Student: The target is a helix-turn-helix transcriptional regulator from Tistrella, possibly a single domain of it: MIDYSGVDRLVGQRIRAWRQASGLTQAELGDRVGVTFQQIQKYERGHNRVSVSRLFGIAHALGVSPLTFMDGVDVAIPGEPGVTDRLTWSSDPEVVCLVEACGRLPRHLRRGMVKVMTDMVDAVTMAAPLGAHHR

The starting binder is a nanobody, numbered sequentially along its chain: QVQLQESGGGLVQAGGSLRLSCVASGRISDDNMMVWFRQAPGKERKFVAAILFSSTKYAESVKGRFTISRDNAKNTVHLQMNSLKPEDTAVYYCHSLDVIRELQYWGKGTQVTVSS

The two are predicted to dock like this:
Amino acid sequence: MIDYSGVDRLVGQRIRAWRQASGLTQAELGDRVGVTFQQIQKYERGHNRVSVSRLFGIAHALGVSPLTFMDGVDVAIPGEPGVTDRLTWSSDPEVVCLVEACGRLPRHLRRGMVKVMTDMVDAVTMAAPLGAHHR
Amino acid sequence: QVQLQESGGGLVQAGGSLRLSCVASGRISDDNMMVWFRQAPGKERKFVAAILFSSTKYAESVKGRFTISRDNAKNTVHLQMNSLKPEDTAVYYCHSLDVIRELQYWGKGTQVTVSS
């Protein structure tokens, strides 16, 4: 059984850390986000879960990426890539470009590209490390 | 208990570069938020940059010129300061926040002076 309650506590601890580094009181952060200081306090303690939209608001008020609240947190389904890995990929401009290009390909060419890419990944994984590079 | 020691300060001409280091006496992990503050003569201590895991934040006045980084193996945090301006003149303080234990530590500061 995966226990997600620790994620709320970790997110709360990170909200508190960035607020303190920013020199803000809980009331000041609450004013910026549009909630009471008691709500901020509950978020920081992990007593209330924080919606994704609220996390974006908090991140904006603190001047940080909302991804900072999930760095190093890997709540994964066994055998699948973690949530953090997927969020990293979705923000990478090169990955976004590849996804858009693939969407424009006819299906048979898209299948071919997937095979080429998966074969390349398999080759890199089977041959790791590839030796020295970047002299 | 963690003690922080800054180094790398000094006198530099405008447009120059300096690299500040902050060495911790105890173990620093990714769960420690490391922050640089600075205090100009007669002014309040102000935020410069922070790092927690791979996430960073910079004061607007230093974005694009300063880079914060950490080396956990050496218990060290760095502040690379490029394109220095006279208004960057200040005492620079290293600050550590153990996010989990809520413990804070301060260094004694290192002087940076940028002449025109």

Tutor: Every structure and outcome here is a computational prediction, and none comes from an assay.

Student: What does Asp98→Ile + Ile100→Val do in the binder's CDR3? Asp98 has no steady contact, and Ile100 only grazes the target's Gln13.

Tutor: The pair is predicted to be beneficial and becomes the template, the design we build on. Val100 hydrogen-bonds to Gln13 through its backbone, while Ile98 makes no steady contact. The loop may sit better, but neither mutation can be credited alone.

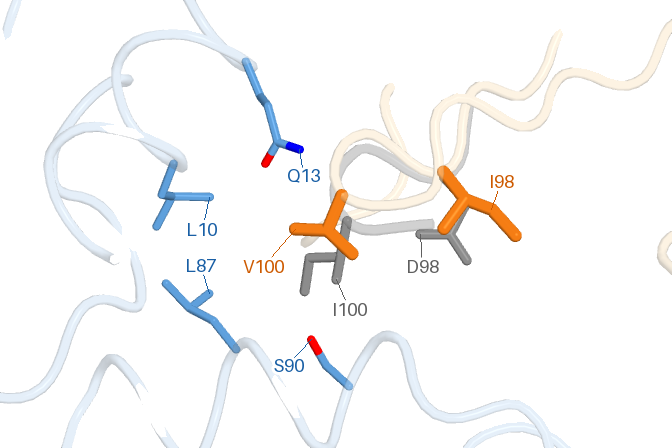
Ile100→Val and Asp98→Ile are shown with the target's Leu10, Gln13, Leu87 and Ser90, with old side chains gray, new ones orange and target residues blue. Only one of the repeated predictions is pictured each time, with dashes for its possible hydrogen bonds; only those that persist from model to model count as bonds in the text.

Student: In CDR2, Phe53 lies against the target's Arg14, Asp71 and Gly72, and Ser55 hydrogen-bonds to its Thr68. What about Phe53→Lys + Ser55→Tyr?

Tutor: This step ranks higher, so both mutations stay. Tyr55 spreads over the target's Ser65, Leu67, Thr68 and Asp71, hydrogen-bonding to the last. Lys53 meets Asp71 too, though near the positive Arg14. The added coverage and an opposite charge beside Asp71 may outweigh that repulsion.

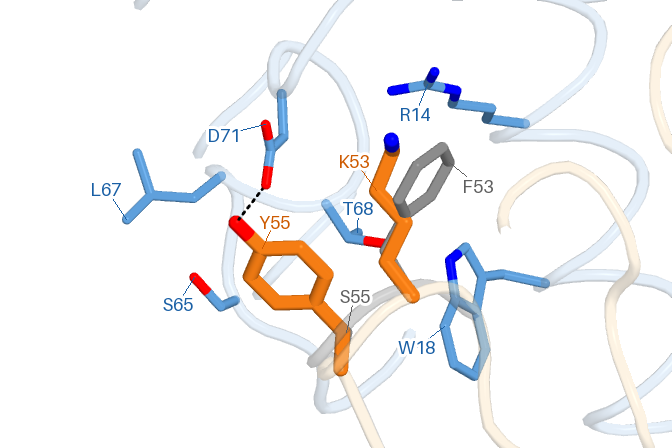
Ser55→Tyr and Phe53→Lys are shown with the target's Arg14, Ser65, Leu67, Thr68 and Asp71.

Student: Next is Lys53→Arg + Val99→Leu. Lys53 touches the target's Asp71, and Val99 rests on its Gln13, Arg14 and Ala17.

Tutor: That is expected to hurt, and the template stands. Leu99 keeps the same neighbors, and salt bridges form from Arg53 to the target's Asp71 and from the binder's Asp31 to Arg14. However, the hydrogen bonds from Tyr55 and Val100 disappear, so the larger side chains may disturb the fit nearby.

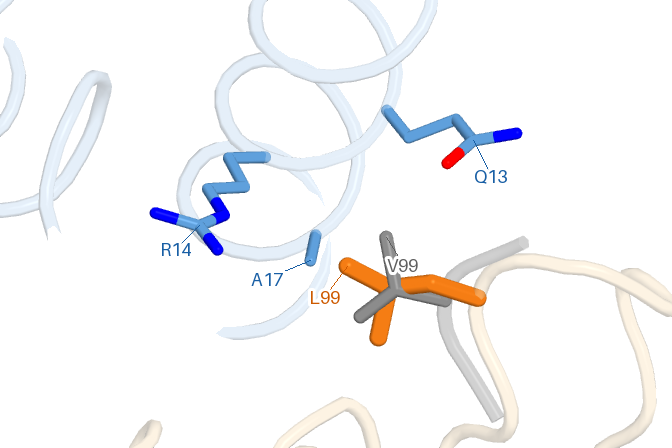
Val99→Leu is shown with the target's Gln13, Arg14 and Ala17.

Student: And Arg27→Trp + Lys53→Tyr? Arg27, in CDR1, has no steady partner, while Lys53 sits by the target's Arg14 and Asp71.

Tutor: It is predicted to diminish binding sharply and is dropped. Trp27 finds no partner either, Tyr53 touches only the target's Gly72, and the binder's Lys57 loses its hydrogen bond to Ser22. Giving up the positive charge beside Asp71 is a plausible cost, although Trp27 may contribute.

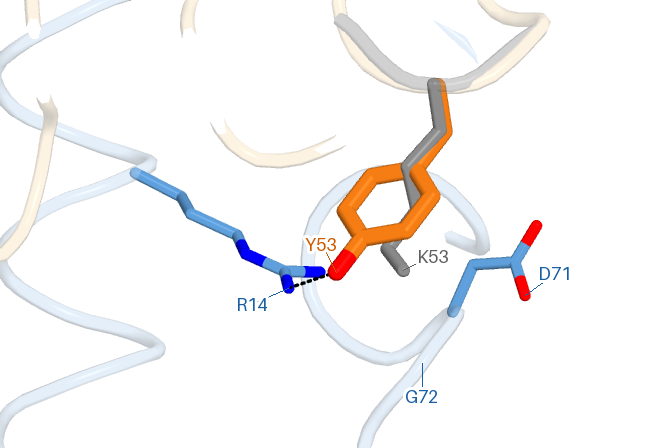
Lys53→Tyr is shown with the target's Arg14, Asp71 and Gly72.

Student: Leu52 in CDR2 contacts the target's Arg14 and Trp18, and Leu97 in CDR3 contacts its Ala17. How does Leu52→Trp + Leu97→Ile fare?

Tutor: It is predicted to boost binding, giving a new template. Trp52 extends to the target's Thr68 and Asp71, and Ile97 adds Gln20 and Ala21. The pose shifts, bringing the binder's Val35 and Phe37 onto Ala21 while Ala50 and Lys57 ease off Trp18. Broader packing along this target helix probably explains the gain.

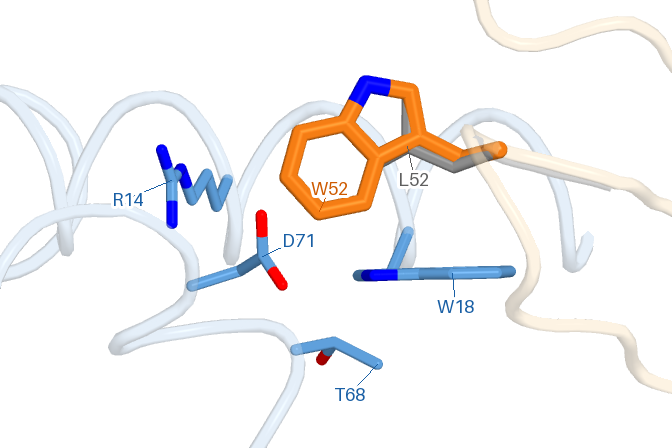
Leu52→Trp is shown with the target's Arg14, Trp18, Thr68 and Asp71.

Student: Consider Arg27→Glu + Trp52→Ser + Tyr55→Thr + Glu102→Arg. Both aromatics now cover the target's Trp18, Thr68 and Asp71. Arg27 brushes its Gly103 and Arg104, and Glu102 lies against its Arg16.

Tutor: The set is predicted to be strongly deleterious, so we keep the template. No reliable pose emerges, leaving no contacts to read. Losing both rings and putting a positive charge near the target's Arg16 are reasonable suspects.

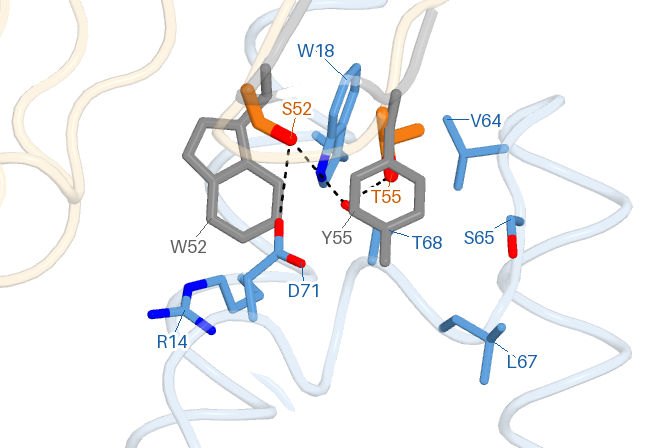
Tyr55→Thr and Trp52→Ser are shown with the target's Arg14, Trp18, Leu67, Thr68 and Asp71.

Student: What of Arg27→Asp + Tyr55→Ser + Ile97→Trp + Glu102→Tyr? Positions 27, 55 and 102 start with those same contacts, and Ile97 sits on the target's Ala17, Gln20 and Ala21.

Tutor: It ranks far lower and is discarded. Again the binder cannot be placed with confidence. Serine would cover less than tyrosine, and tryptophan might crowd the helix at Ala17 and Ala21, but both ideas are conjecture.

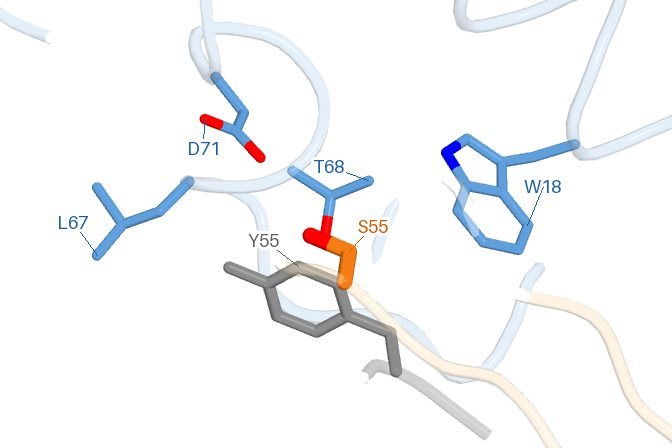
Tyr55→Ser is shown with the target's Trp18, Leu67, Thr68 and Asp71.

Student: Trp52 spans the target's Arg14, Trp18, Thr68 and Asp71, and Lys53 now forms a salt bridge with Asp71. What happens with Trp52→Asp + Lys53→Arg?

Tutor: The change is expected to hurt, and we leave it behind. Asp52 makes a salt bridge with Arg14, and both new residues hydrogen-bond to Thr68. But the pose moves, the bridge to Asp71 goes, and the binder's Tyr55 leaves Trp18. The polar gains apparently fail to repay those losses.

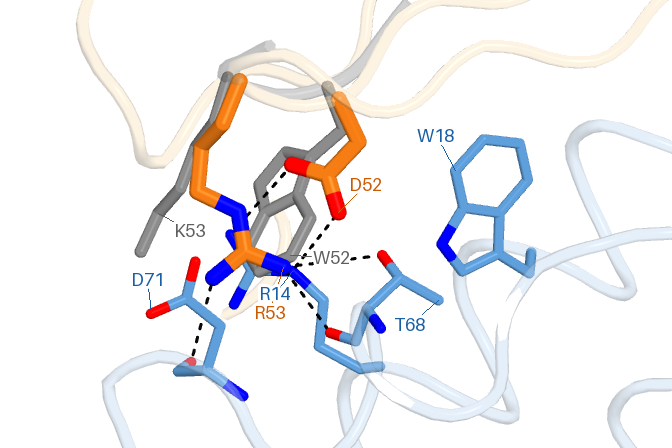
Trp52→Asp and Lys53→Arg are shown with the target's Arg14, Trp18, Thr68 and Asp71.

Student: How about Lys57→Asn + Arg101→Gln? Lys57, in CDR2, touches the target's Val64 and hydrogen-bonds to its Ser22 and Leu62 backbone. Arg101, in CDR3, touches the target's Cys97 and pairs with its Glu100.

Tutor: This is predicted to diminish binding, so neither is kept. Asn57 holds Leu62 and Val64 but misses Ser22, perhaps because it is shorter. Gln101 has no steady contact, and the binder's Val100 leaves the target's Ser91, Pro93 and Val96. Either site could be responsible.

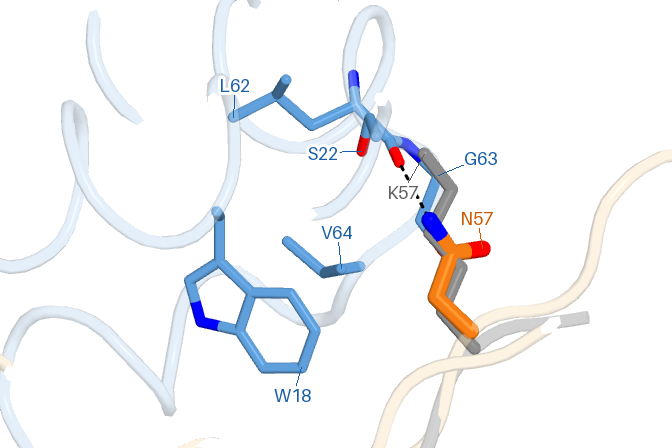
Lys57→Asn is shown with the target's Ser22, Leu62 and Val64.

Student: Then comes Met33→Ile + Trp52→Leu + Ser54→Gly + Tyr55→Ser. Met33, in CDR1, covers the target's Ala17, Trp18 and Ala21. Ser54 has no steady partner, and the two aromatics reach from the target's Trp18 to Asp71.

Tutor: It ranks much lower, and the template is unchanged. Ile33 preserves the methionine's contacts and Gly54 makes none that last. Leu52 retains only Trp18, while Ser55 just skims Trp18 and Thr68. The thinner CDR2 packing is the likeliest cause.

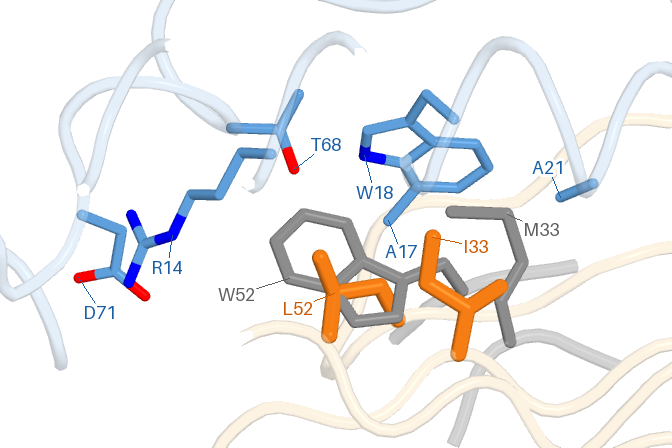
Met33→Ile and Trp52→Leu are shown with the target's Arg14, Ala17, Trp18, Ala21, Thr68 and Asp71.

Student: And Tyr55→Ala + Val100→Asp? Tyr55 hydrogen-bonds to the target's Asp71 amid its packing, and Val100 touches the target's Gln13, Ser91, Asp92, Pro93 and Val96.

Tutor: The pair is predicted to be deleterious and is set aside. Ala55 reaches only Trp18, and Asp100 has only a backbone hydrogen bond to Gln13. The binder's Trp52 also loses Asp71, and Arg101 loses its salt bridge. Both loops give up contacts, so they may share the cost.

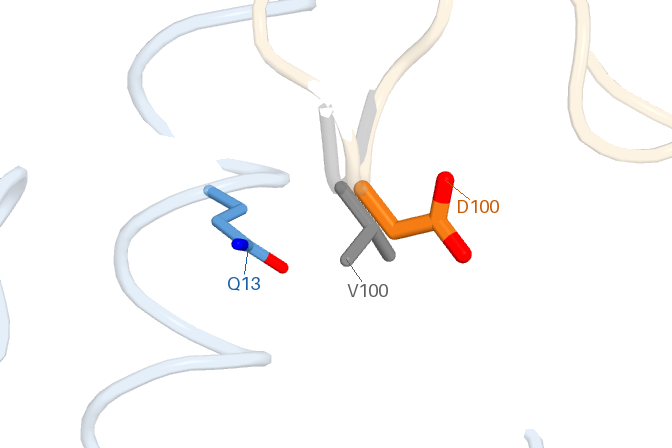
Val100→Asp is shown with the target's Gln13.

Student: Ala50, in CDR2, lightly touches the target's Trp18 and Ala21, while Lys57 engages its Ser22, Leu62 and Val64. What does Ala50→Gly + Lys57→Arg do?

Tutor: It is expected to hurt badly, so both original residues remain. Arg57 keeps the hydrogen bonds and adds packing, but approaches the target's like-charged Arg32. Gly50 merely grazes Trp18, and the binder's Tyr55 slips off it. Repulsion or a more flexible backbone could matter, though the contacts hardly explain so large a drop.

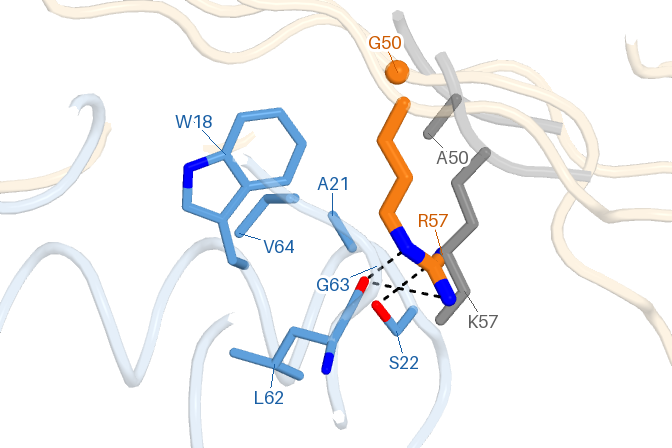
Lys57→Arg and Ala50→Gly are shown with the target's Trp18, Ala21, Ser22, Leu62 and Val64.

Student: What about Trp52→Ser + Val99→Met? Trp52 stretches from the target's Arg14 and Trp18 to Thr68 and Asp71, and Val99 lies on its Gln13, Arg14 and Ala17.

Tutor: That is predicted to diminish binding greatly and is not carried forward. Ser52 offers just a hydrogen bond to Asp71, and Met99 loses Gln13. As the pose shifts, the binder's Lys53 loses its salt bridge and Tyr55 leaves Trp18. New backbone hydrogen bonds to Asp71 seem a poor substitute for the ring.

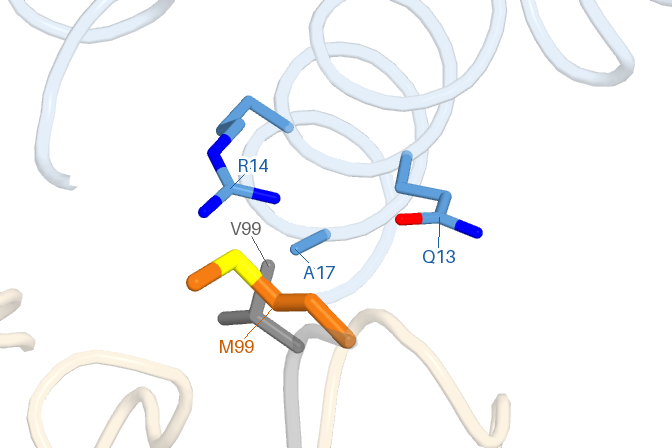
Val99→Met is shown with the target's Gln13, Arg14 and Ala17.

Student: Take Val35→Pro + Val100→Ile + Arg101→Asn + Glu102→Ser. Val35, in CDR1, touches the target's Ala21. In CDR3, Val100 meets the target's Gln13 and the stretch around Pro93, Arg101 pairs with its Glu100, and Glu102 contacts its Arg16.

Tutor: The combination is expected to help and becomes the template. Pro35 stays on Ala21, Ile100 makes a backbone hydrogen bond to Gln13, and Ser102 hydrogen-bonds to Arg16. The binder's Lys57 also packs against the target's Leu62. These gains may matter, but Asn101 has no steady contact and the packing around Pro93 is gone, so the contacts explain the result only partly.

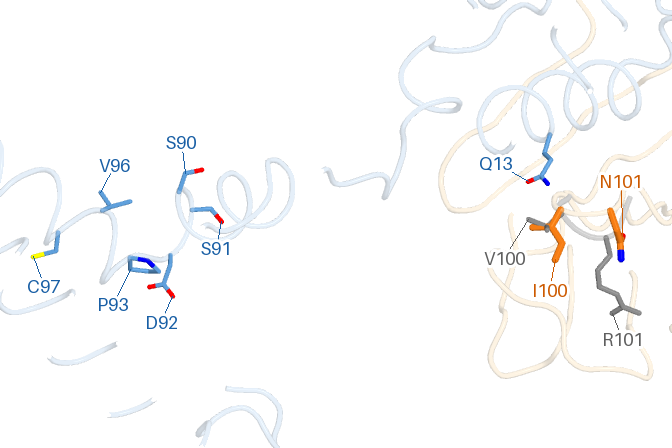
Val100→Ile and Arg101→Asn are shown with the target's Gln13, Ser91, Pro93, Val96 and Cys97.

Student: And Trp52→Arg + Lys53→Asn + Tyr55→Ile + Ser102→Glu? The three CDR2 residues all meet the target's Asp71, both rings touch its Trp18, and Ser102 hydrogen-bonds to its Arg16.

Tutor: This step ranks far lower, and the template holds. There is no trustworthy pose to inspect. Removing both aromatics and the lysine probably dismantles the CDR2 patch, and Arg52 could be repelled by the target's Arg14.

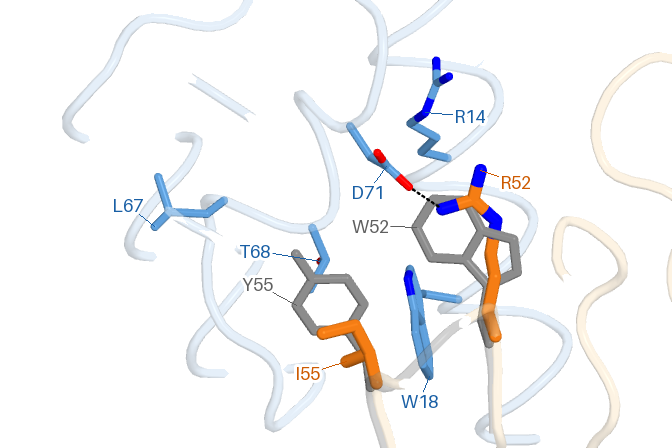
Tyr55→Ile and Trp52→Arg are shown with the target's Arg14, Trp18, Leu67, Thr68 and Asp71.

Student: Which design is best overall?

Tutor: The template that gained Pro35, Ile100, Asn101 and Ser102 ranks far higher than the start, with a confidently predicted interface: QVQLQESGGGLVQAGGSLRLSCVASGRISDDNMMPWFRQAPGKERKFVAAIWKSYTKYAESVKGRFTISRDNAKNTVHLQMNSLKPEDTAVYYCHSIIVINSLQYWGKGTQVTVSS

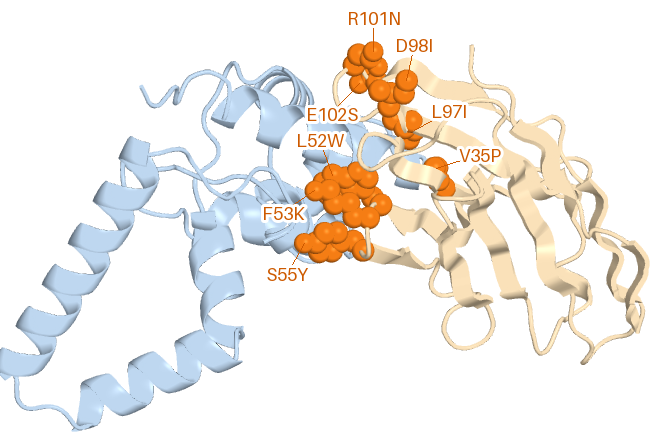
The final complex is shown with the target pale blue, the binder pale orange and side chains that differ from the start as orange spheres.

Student: So what does this target want from a binder?

Tutor: The predictions favor broad packing along its helix from Gln13 to Ser22, and across to Thr68 and Asp71. On the binder, that means large aromatics at Trp52 and Tyr55 over the target's Trp18, with Lys53 pairing with Asp71 and Lys57 reaching Ser22 and the Leu62 backbone.

The surface around the target's Ala17 and Ala21 suits the binder's nonpolar Met33, Pro35, Ile97 and Val99, backed by framework Phe37 and Phe47. Hydrogen bonds from the Ile100 backbone to the target's Gln13 and from Ser102 to its Arg16 complete the interface.

The predictions disfavor giving up either aromatic, swapping either lysine for arginine, or lengthening Val99, and a new salt bridge does not guarantee a gain. Since every step combines mutations, these preferences are inferences about each position.